The target is an OmpR/PhoB-type domain-containing protein from Sphingomonas.

Target sequence: MASSAFFGERPGARWRPVIDCRTAIARRGALTLMDDPIEILRHGVPMGLSPTETALIALLVRRGRATQGEIAALFADVGSSAAHLSVNIFRIRRKFAAAGAPDPVEVLRGWGLRLRVEPDARGSTSLWIGGSGDIAAGMTR

Starting binder: FNEEALDGFSDAELQAIIDRGKRLTTGRDRGRDKAIVRRIVADLSSDTSDEVVDAALDFINFSRALQ

Structure prediction before any mutation:
């Protein structure tokens, strides 16, 4: 259902359906974390990541980096195991390479991972956190 | 390392390479480790070329570094 059903009921013949009415949860450089469904876009194009891969990249987009312990907790939360981290990074890198994208994951040996930030079309690498809902409200409480 | 060389493996097979590789290789002698990895790859694939075996060994060592 298009989100314009909420506010797109303007009178007149020029009402245009919104094909994609999702709000971004976060953005960093070329990457955008979307809600409903949760996915990662690069320059607006879906990256086709699995749920676990999406969770990992989402963590890095939001925090910039993640320790081994934070990664292990993330994997447990999504019903996976940190033992599978290597396969997940491999698959992420393959999907980014297939899209012509630079490798988004920097391994910090013995510590964890850091996001390798590709600039957006305007050269920005800045983090933006969307104000669409529960995360922003929860963070401010 | 040459990630494309591993395209023929499923996620389960890649995990098996990691699990067996960490158990059987030491990371201290590439020649010896490569011979071991060639056998691991042969159990999973008909392609045991140096390209695939080198990539698999590099993948095992990458996984070690992630600890």
């Amino acid at each position: 259902m298009a989100s314009s059903a909420f506010f797109g009921e303007r009178p007149g013949a020029r009402w245009r359906p919104v094909i994609d009415c999702r709000t971004a949860i976060a953005r960093r450089g070329a990457l955008t974390l979307m809600d409903d469904p949760i996915e990662i876009l690069r320059h607006g194009v879906p990256m086709g990541l699995s749920p676990t891969e999406t969770a990992l990249i989402a963590l890095l987009v939001r925090r910039g980096r993640a320790t081994q312990g934070e990664i292990a907790a993330l994997f447990a939360d999504v019903g996976s195991s940190a033992a599978h981290l290597s396969v997940n990074i491999f698959r992420i890198r393959r999907k980014f390479a297939a899209a012509g994208a630079p490798d988004p994951v920097e391994v910090l040996r013995g510590w964890g991972l850091r996001l390798r930030v590709e600039p957006d079309a305007r050269g920005s690498t800045s983090l933006w956190i969307g104000g669409s809902g529960d995360i922003a409200a929860g963070m401010t409480r | 390392f040459n990630e494309e060389a591993l395209d023929g493996f499923s996620d389960a097979e890649l995990q098996a390479i990691i699990d067996r590789g960490k158990r059987l290789t030491t990371g201290r002698d590439r020649g010896r480790d490569k011979a071991i990895v060639r056998r691991i790859v042969a159990d999973l694939s008909s392609d045991t070329s140096d390209e695939v075996v080198d990539a698999a060994l590099d993948f095992i060592n990458f996984s070690r570094a992630l600890q």

Nothing here was measured: every structure and every effect on binding comes from a structure prediction model.

What happens when the starting binder takes E3D and F62H? Its Glu3, in helix 1, rests against the target's Phe90 and Arg94, while its Phe62, in helix 4, lies on the target's Ser86, Ile89 and Arg93. The variant is predicted to bind worse, so the starting design remains the current lead. The model cannot place it reliably, and either smaller side chain could be responsible.

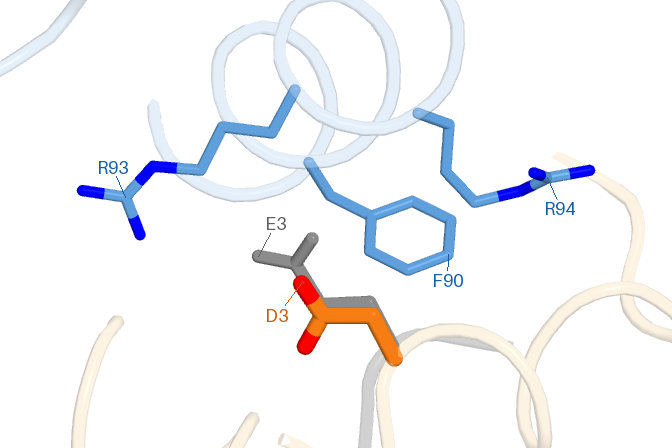
E3D overlaid on the earlier pose, with the old side chain gray, the new one orange and target Phe90, Arg93 and Arg94 blue. Throughout, dashed lines are the polar contacts of just the one model drawn; the description keeps to bonds found in a majority of the models.

How about L14G with F62K? Besides Phe62, this changes the binder's Leu14, which reaches from helix 2 to target Val87 and Phe90. The pair is expected to hurt, and no dependable complex emerges. Glycine removes a hydrophobic side chain and tends to loosen helices, while lysine may be repelled by target Arg93.

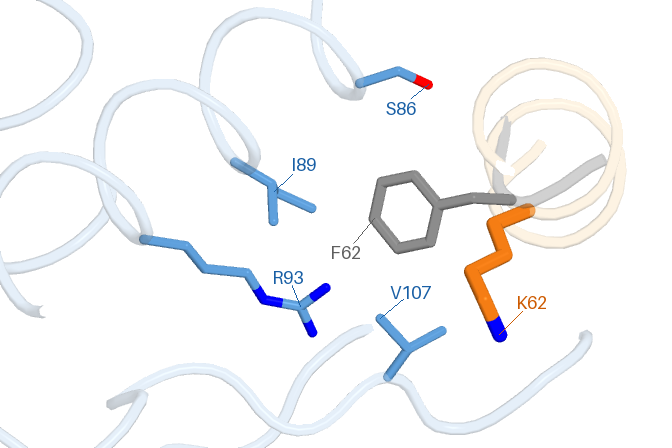
F62K overlaid on the earlier pose, near target Ser86, Ile89, Arg93 and Val107.

What do F9Y and D11E do? The binder's loop residue Phe9 hydrogen-bonds through its backbone to target Arg91, and its Asp11, in helix 2, forms a salt bridge with that arginine and touches target Val87. By the model, this variant is less likely to bind. Its placement is uncertain; perhaps the longer acid or the added hydroxyl upsets the fit around the arginine.

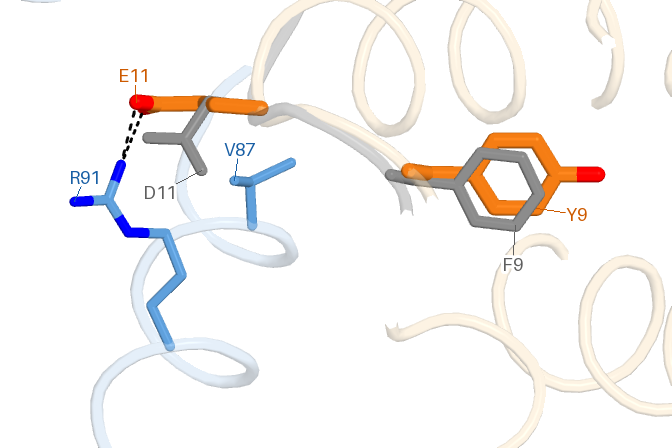
D11E and F9Y beside target Val87 and Arg91.

What comes of E3L and A35E? The binder's Glu3 lies against target Phe90 and Arg94, whereas its Ala35, in helix 3, has no lasting contact. This design is predicted to bind far better and becomes the current lead. The new Leu3 keeps both neighbors and adds target Arg93. Leucine plausibly suits the aromatic ring and the arginines' hydrocarbon stems, although A35E may share the credit.

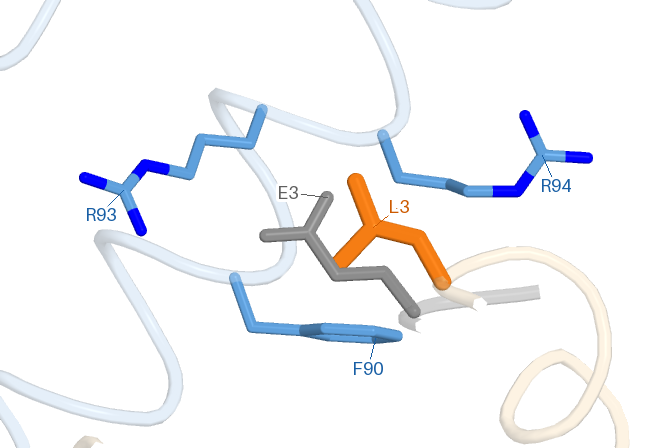
E3L with target Phe90, Arg93 and Arg94.

How does this lead respond to S10Y and Q15R? The binder's Ser10, in a loop, grazes target Arg91. Its Gln15, in helix 2, hydrogen-bonds to the target's His84 and Ala83 backbone and leans on Val87. The mutations are expected to hurt badly, leaving no trustworthy pose. Arginine may be unable to reproduce glutamine's hydrogen bonds, or tyrosine may crowd the loop.

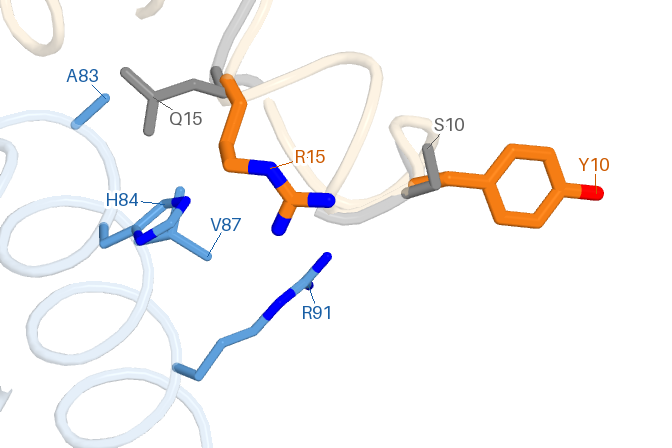
Q15R and S10Y near target Ala83, His84, Val87 and Arg91.

What if the mutations are D7M and F62L? Binder Asp7, in helix 1, makes a salt bridge with target Arg94, and binder Phe62 now covers target Ser86, Ile89, Arg93 and Val107. Predicted binding is far worse. The model settles on no clear arrangement, and since methionine cannot form a salt bridge, the missing charge is one likely cost.

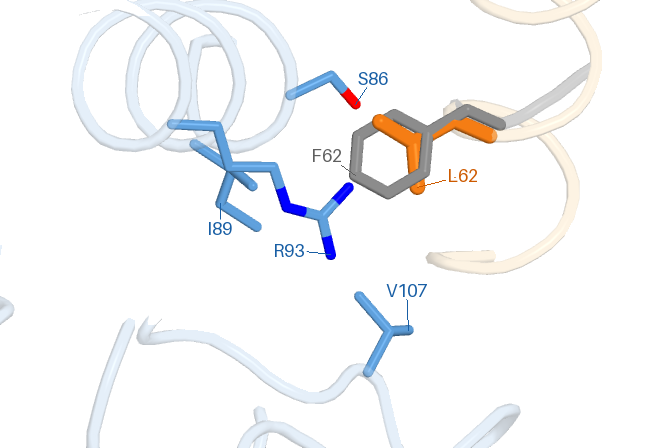
F62L among target Ser86, Ile89, Arg93 and Val107.

Where do L14Y and F59T take the design? The binder's Leu14 and its helix 4 residue Phe59 both press on target Val87 and Phe90, with Phe59 also meeting target Ser86. The model finds binding much less likely and offers no firm pose. Enlarging one side chain while shrinking the other probably spoils a closely fitted hydrophobic patch.

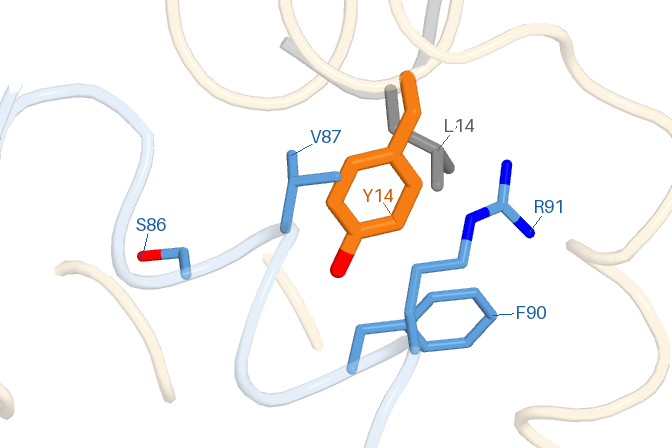
L14Y overlaid on the earlier pose, with target Ser86, Val87, Phe90 and Arg91.

And L14V with I18L? Both sit in binder helix 2, where Leu14 contacts target Val87 and Phe90, and Ile18 only brushes target Ser86 and Val87. This variant is predicted to bind much worse, and its position on the target is unresolved. Both mutations keep hydrophobic side chains, which suggests that length and branching matter here too.

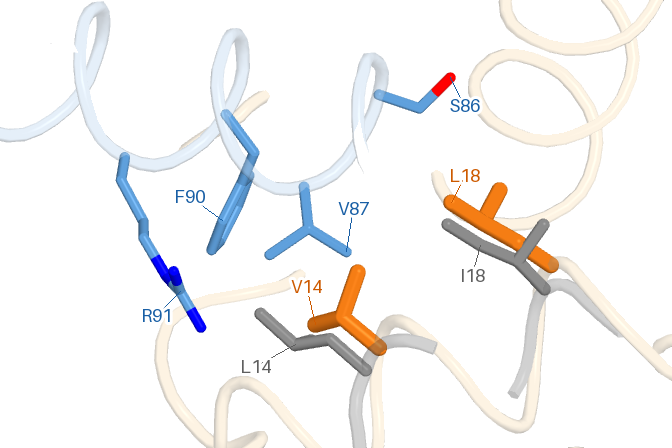
L14V and I18L facing target Ser86, Val87, Phe90 and Arg91.

What about L14M alongside Q15R? This step replaces the binder's leucine over target Val87 and Phe90, and its glutamine bonded to target Ala83 and His84. The combination is expected to hurt a great deal, and no convincing complex forms. Q15R has now appeared in two poor variants, which casts suspicion on it without clearing its partners.

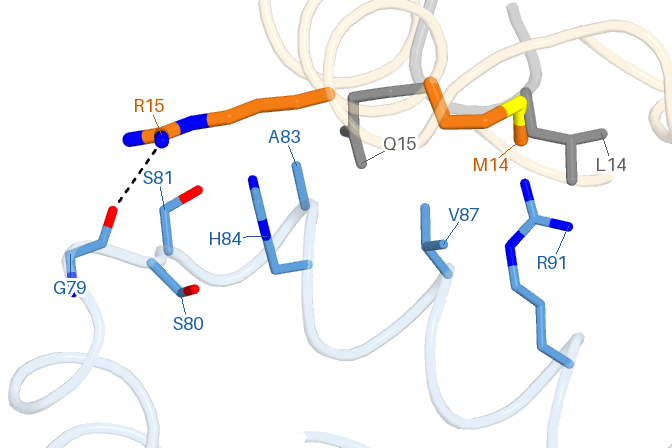
Q15R and L14M with nearby target residues, including Ala83, His84, Val87 and Arg91.

What does L66T do alone? Leu66, in binder helix 4, nestles against the target's Leu85, Ser86, Ile89 and Val107, and its backbone hydrogen-bonds to target Gln68. By the model, binding becomes far less likely, with no reliable placement. Threonine is shorter, more polar and less comfortable in a helix, so it probably covers this largely hydrophobic surface poorly.

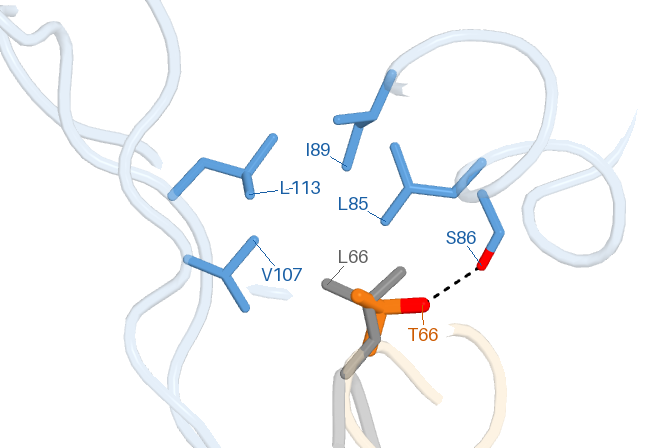
L66T beside target Leu85, Ser86, Ile89, Val107 and Leu113.

How do D7K and I18L fare? Binder Asp7 pairs with target Arg94, while binder Ile18 skims target Ser86 and Val87. The result is predicted to bind far worse. Lys7 hardly reaches the arginine and Leu18 stays peripheral, although the binder's Phe1 and Asp11 gain packing on target Phe90 and Arg91, respectively. Trading a salt bridge for two neighboring positive charges is the likeliest cause.

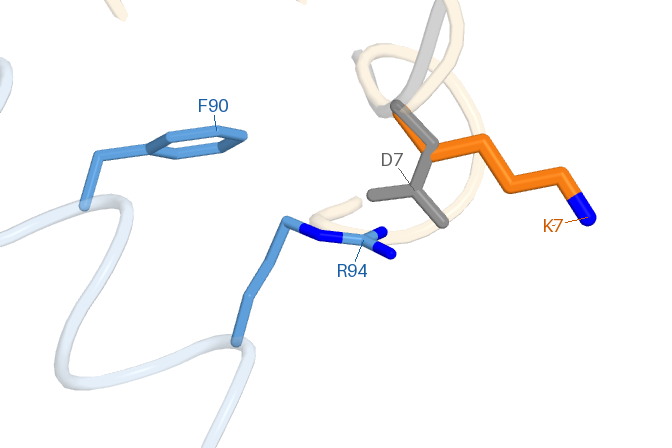
D7K near target Phe90 and Arg94.

What is the effect of E4H with D11K? In the current lead, Glu4 in helix 1 forms a salt bridge with target Arg94, and Asp11 forms one with target Arg91. These mutations are expected to hurt severely. The model cannot position the variant with any certainty, consistent with those arginines favoring acidic partners.

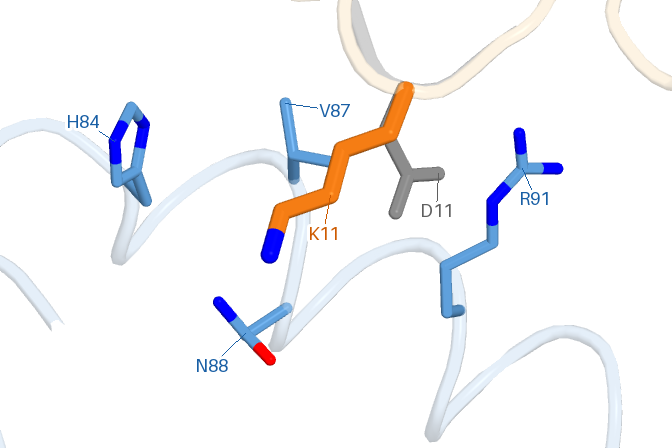
D11K overlaid on the earlier pose, with target His84, Val87, Asn88 and Arg91.

Does L24E make a difference? Leu24 belongs to binder helix 2 and has no consistent contact with the target. The mutation is expected to help, and it joins the current lead. Glu24 makes no stable contact either, so the interface does not explain the gain. Extra negative charge might suit the arginine-rich site from a distance.

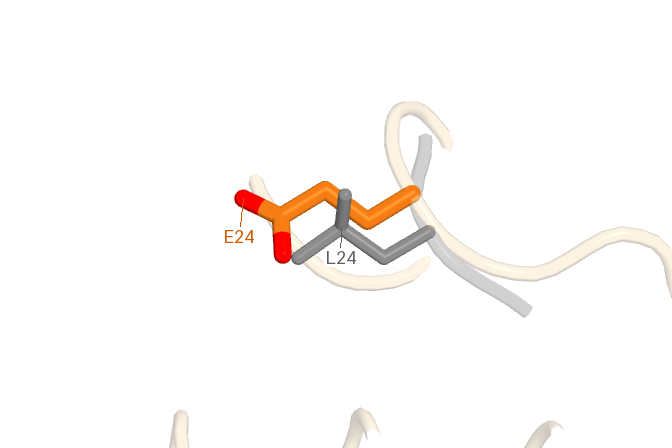
L24E, with no target residue close enough to draw.

What follows from L3I and A65E? The binder's Leu3 sits on target Phe90, Arg93 and Arg94, and its Ala65, in helix 4, lightly touches target Val107, Arg109 and Gly110. The model rates this design much less likely to bind. Ile3 keeps the same partners, Glu65 only grazes target Arg109 and Gly110, and binder Gln15 loses its hydrogen bond to target His84. These modest shifts do not readily account for so large a drop.

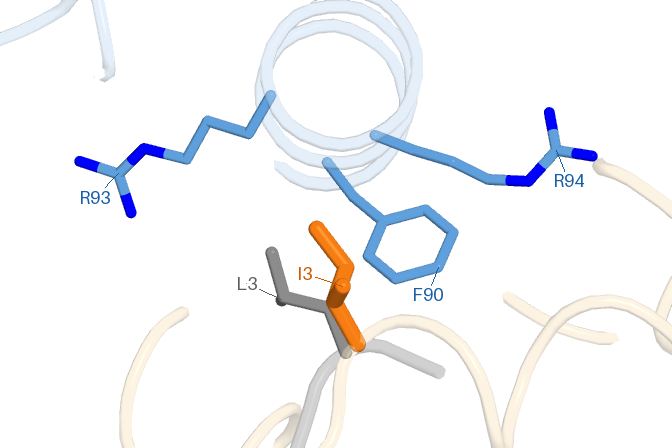
L3I against target Phe90, Arg93 and Arg94.

How does the design take F1M and R39E? Neither the binder's N-terminal Phe1 nor its Arg39, in helix 3, holds a steady contact with the target. Predicted binding improves, and both mutations are carried forward. Met1 just reaches target Arg93 and Glu39 has no regular partner, so the contacts say little. A more negative binder is again a possible reason.

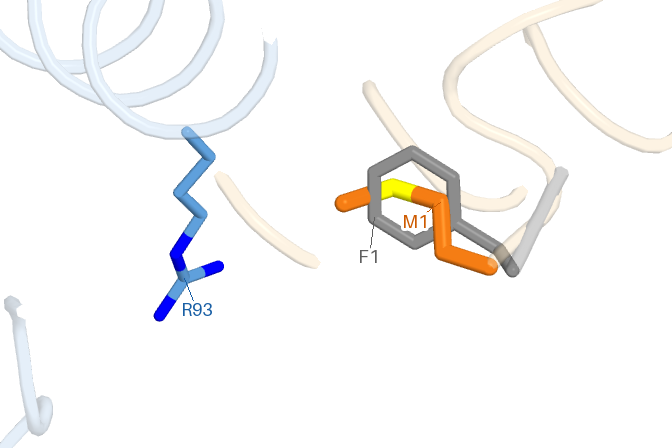
F1M near target Arg93.

What happens with K34R and F62E? Lys34, in binder helix 3, makes no persistent contact, while binder Phe62 lies across target Ser86, Ile89, Arg93 and Val107. The variant is predicted to bind better and takes over as the current lead. Arg34 stays out of the interface, but Glu62 forms a salt bridge with target Arg93 and still touches Val107. Binder Ile18 settles onto target Ser86, and binder Ala65 gains a backbone-to-backbone hydrogen bond with target Gly110, though binder Leu66 leaves target Ser86 and Ile89. The new charge pair may outweigh the lost packing, but F62E is not tested alone.

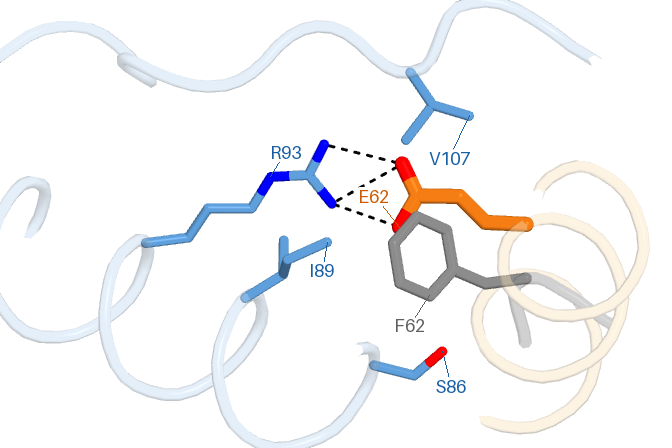
F62E with target Ser86, Ile89, Arg93 and Val107.

And what of E62W with Q67S? Binder Glu62 pairs with target Arg93, and the backbone of the binder's C-terminal Gln67 hydrogen-bonds to target Gln68. This step is expected to hurt greatly, so the current lead stands. Trp62 lies on target Ser86, Ile89 and Arg93, while Ser67 merely brushes target Arg109 and Gly110. The binder gains some packing at Gln15 and Leu66 but loses some at Ile18 and Ala65. Added bulk apparently cannot replace the salt bridge and the lost hydrogen bonds to target Gln68 and Gly110.

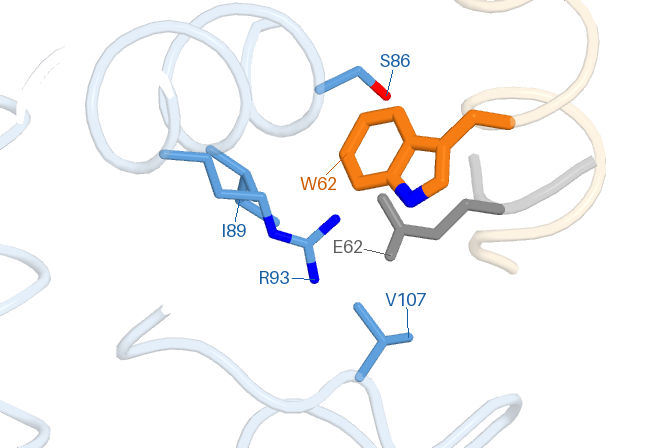
E62W among target Ser86, Ile89, Arg93 and Val107.

The best design overall carries F1M, E3L, L24E, K34R, A35E, R39E and F62E. It is predicted to bind far better than the starting binder, with a confidently modelled interface.

Final binder: MNLEALDGFSDAELQAIIDRGKRETTGRDRGRDREIVREIVADLSSDTSDEVVDAALDFINESRALQ

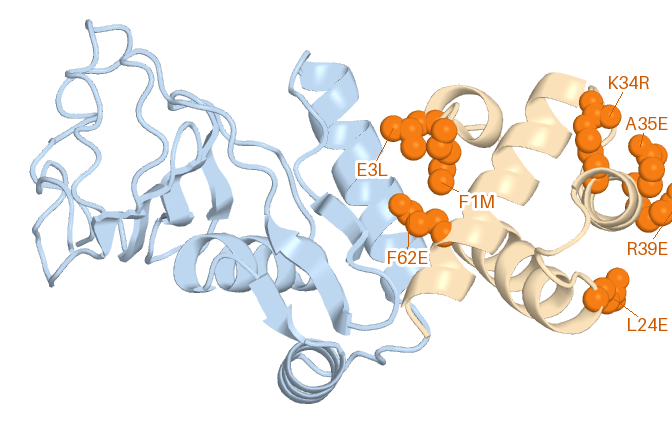
The final complex, with the target pale blue, the binder pale orange and side chains that differ from the start as orange spheres.

For this target, the predictions favor a hydrophobic center bordered by acids. The binder's Leu3, Leu6, Leu14 and Phe59 cover the patch formed by target Val87 and Phe90, and its Leu66 covers target Leu85 and Val107. Around them, binder Asp7, Asp11 and Glu62 pair with target Arg94, Arg91 and Arg93, respectively. Neutral polar side chains supply hydrogen bonds, from binder Gln15 to the target's Ala83 backbone and from binder Ser63 to target Ser86, while the backbone of binder residues 65 to 67 holds target Gly110 and Gln68. Away from the interface, added glutamate appears welcome, most clearly at binder position 24.

The predictions argue most directly against a small polar residue such as threonine at binder position 66. With less certainty, because those mutations come in pairs, they also disfavor removing the binder's interface acids, placing positive charges opposite the target's arginines, and reshaping the binder's Leu14, Gln15 or Phe59.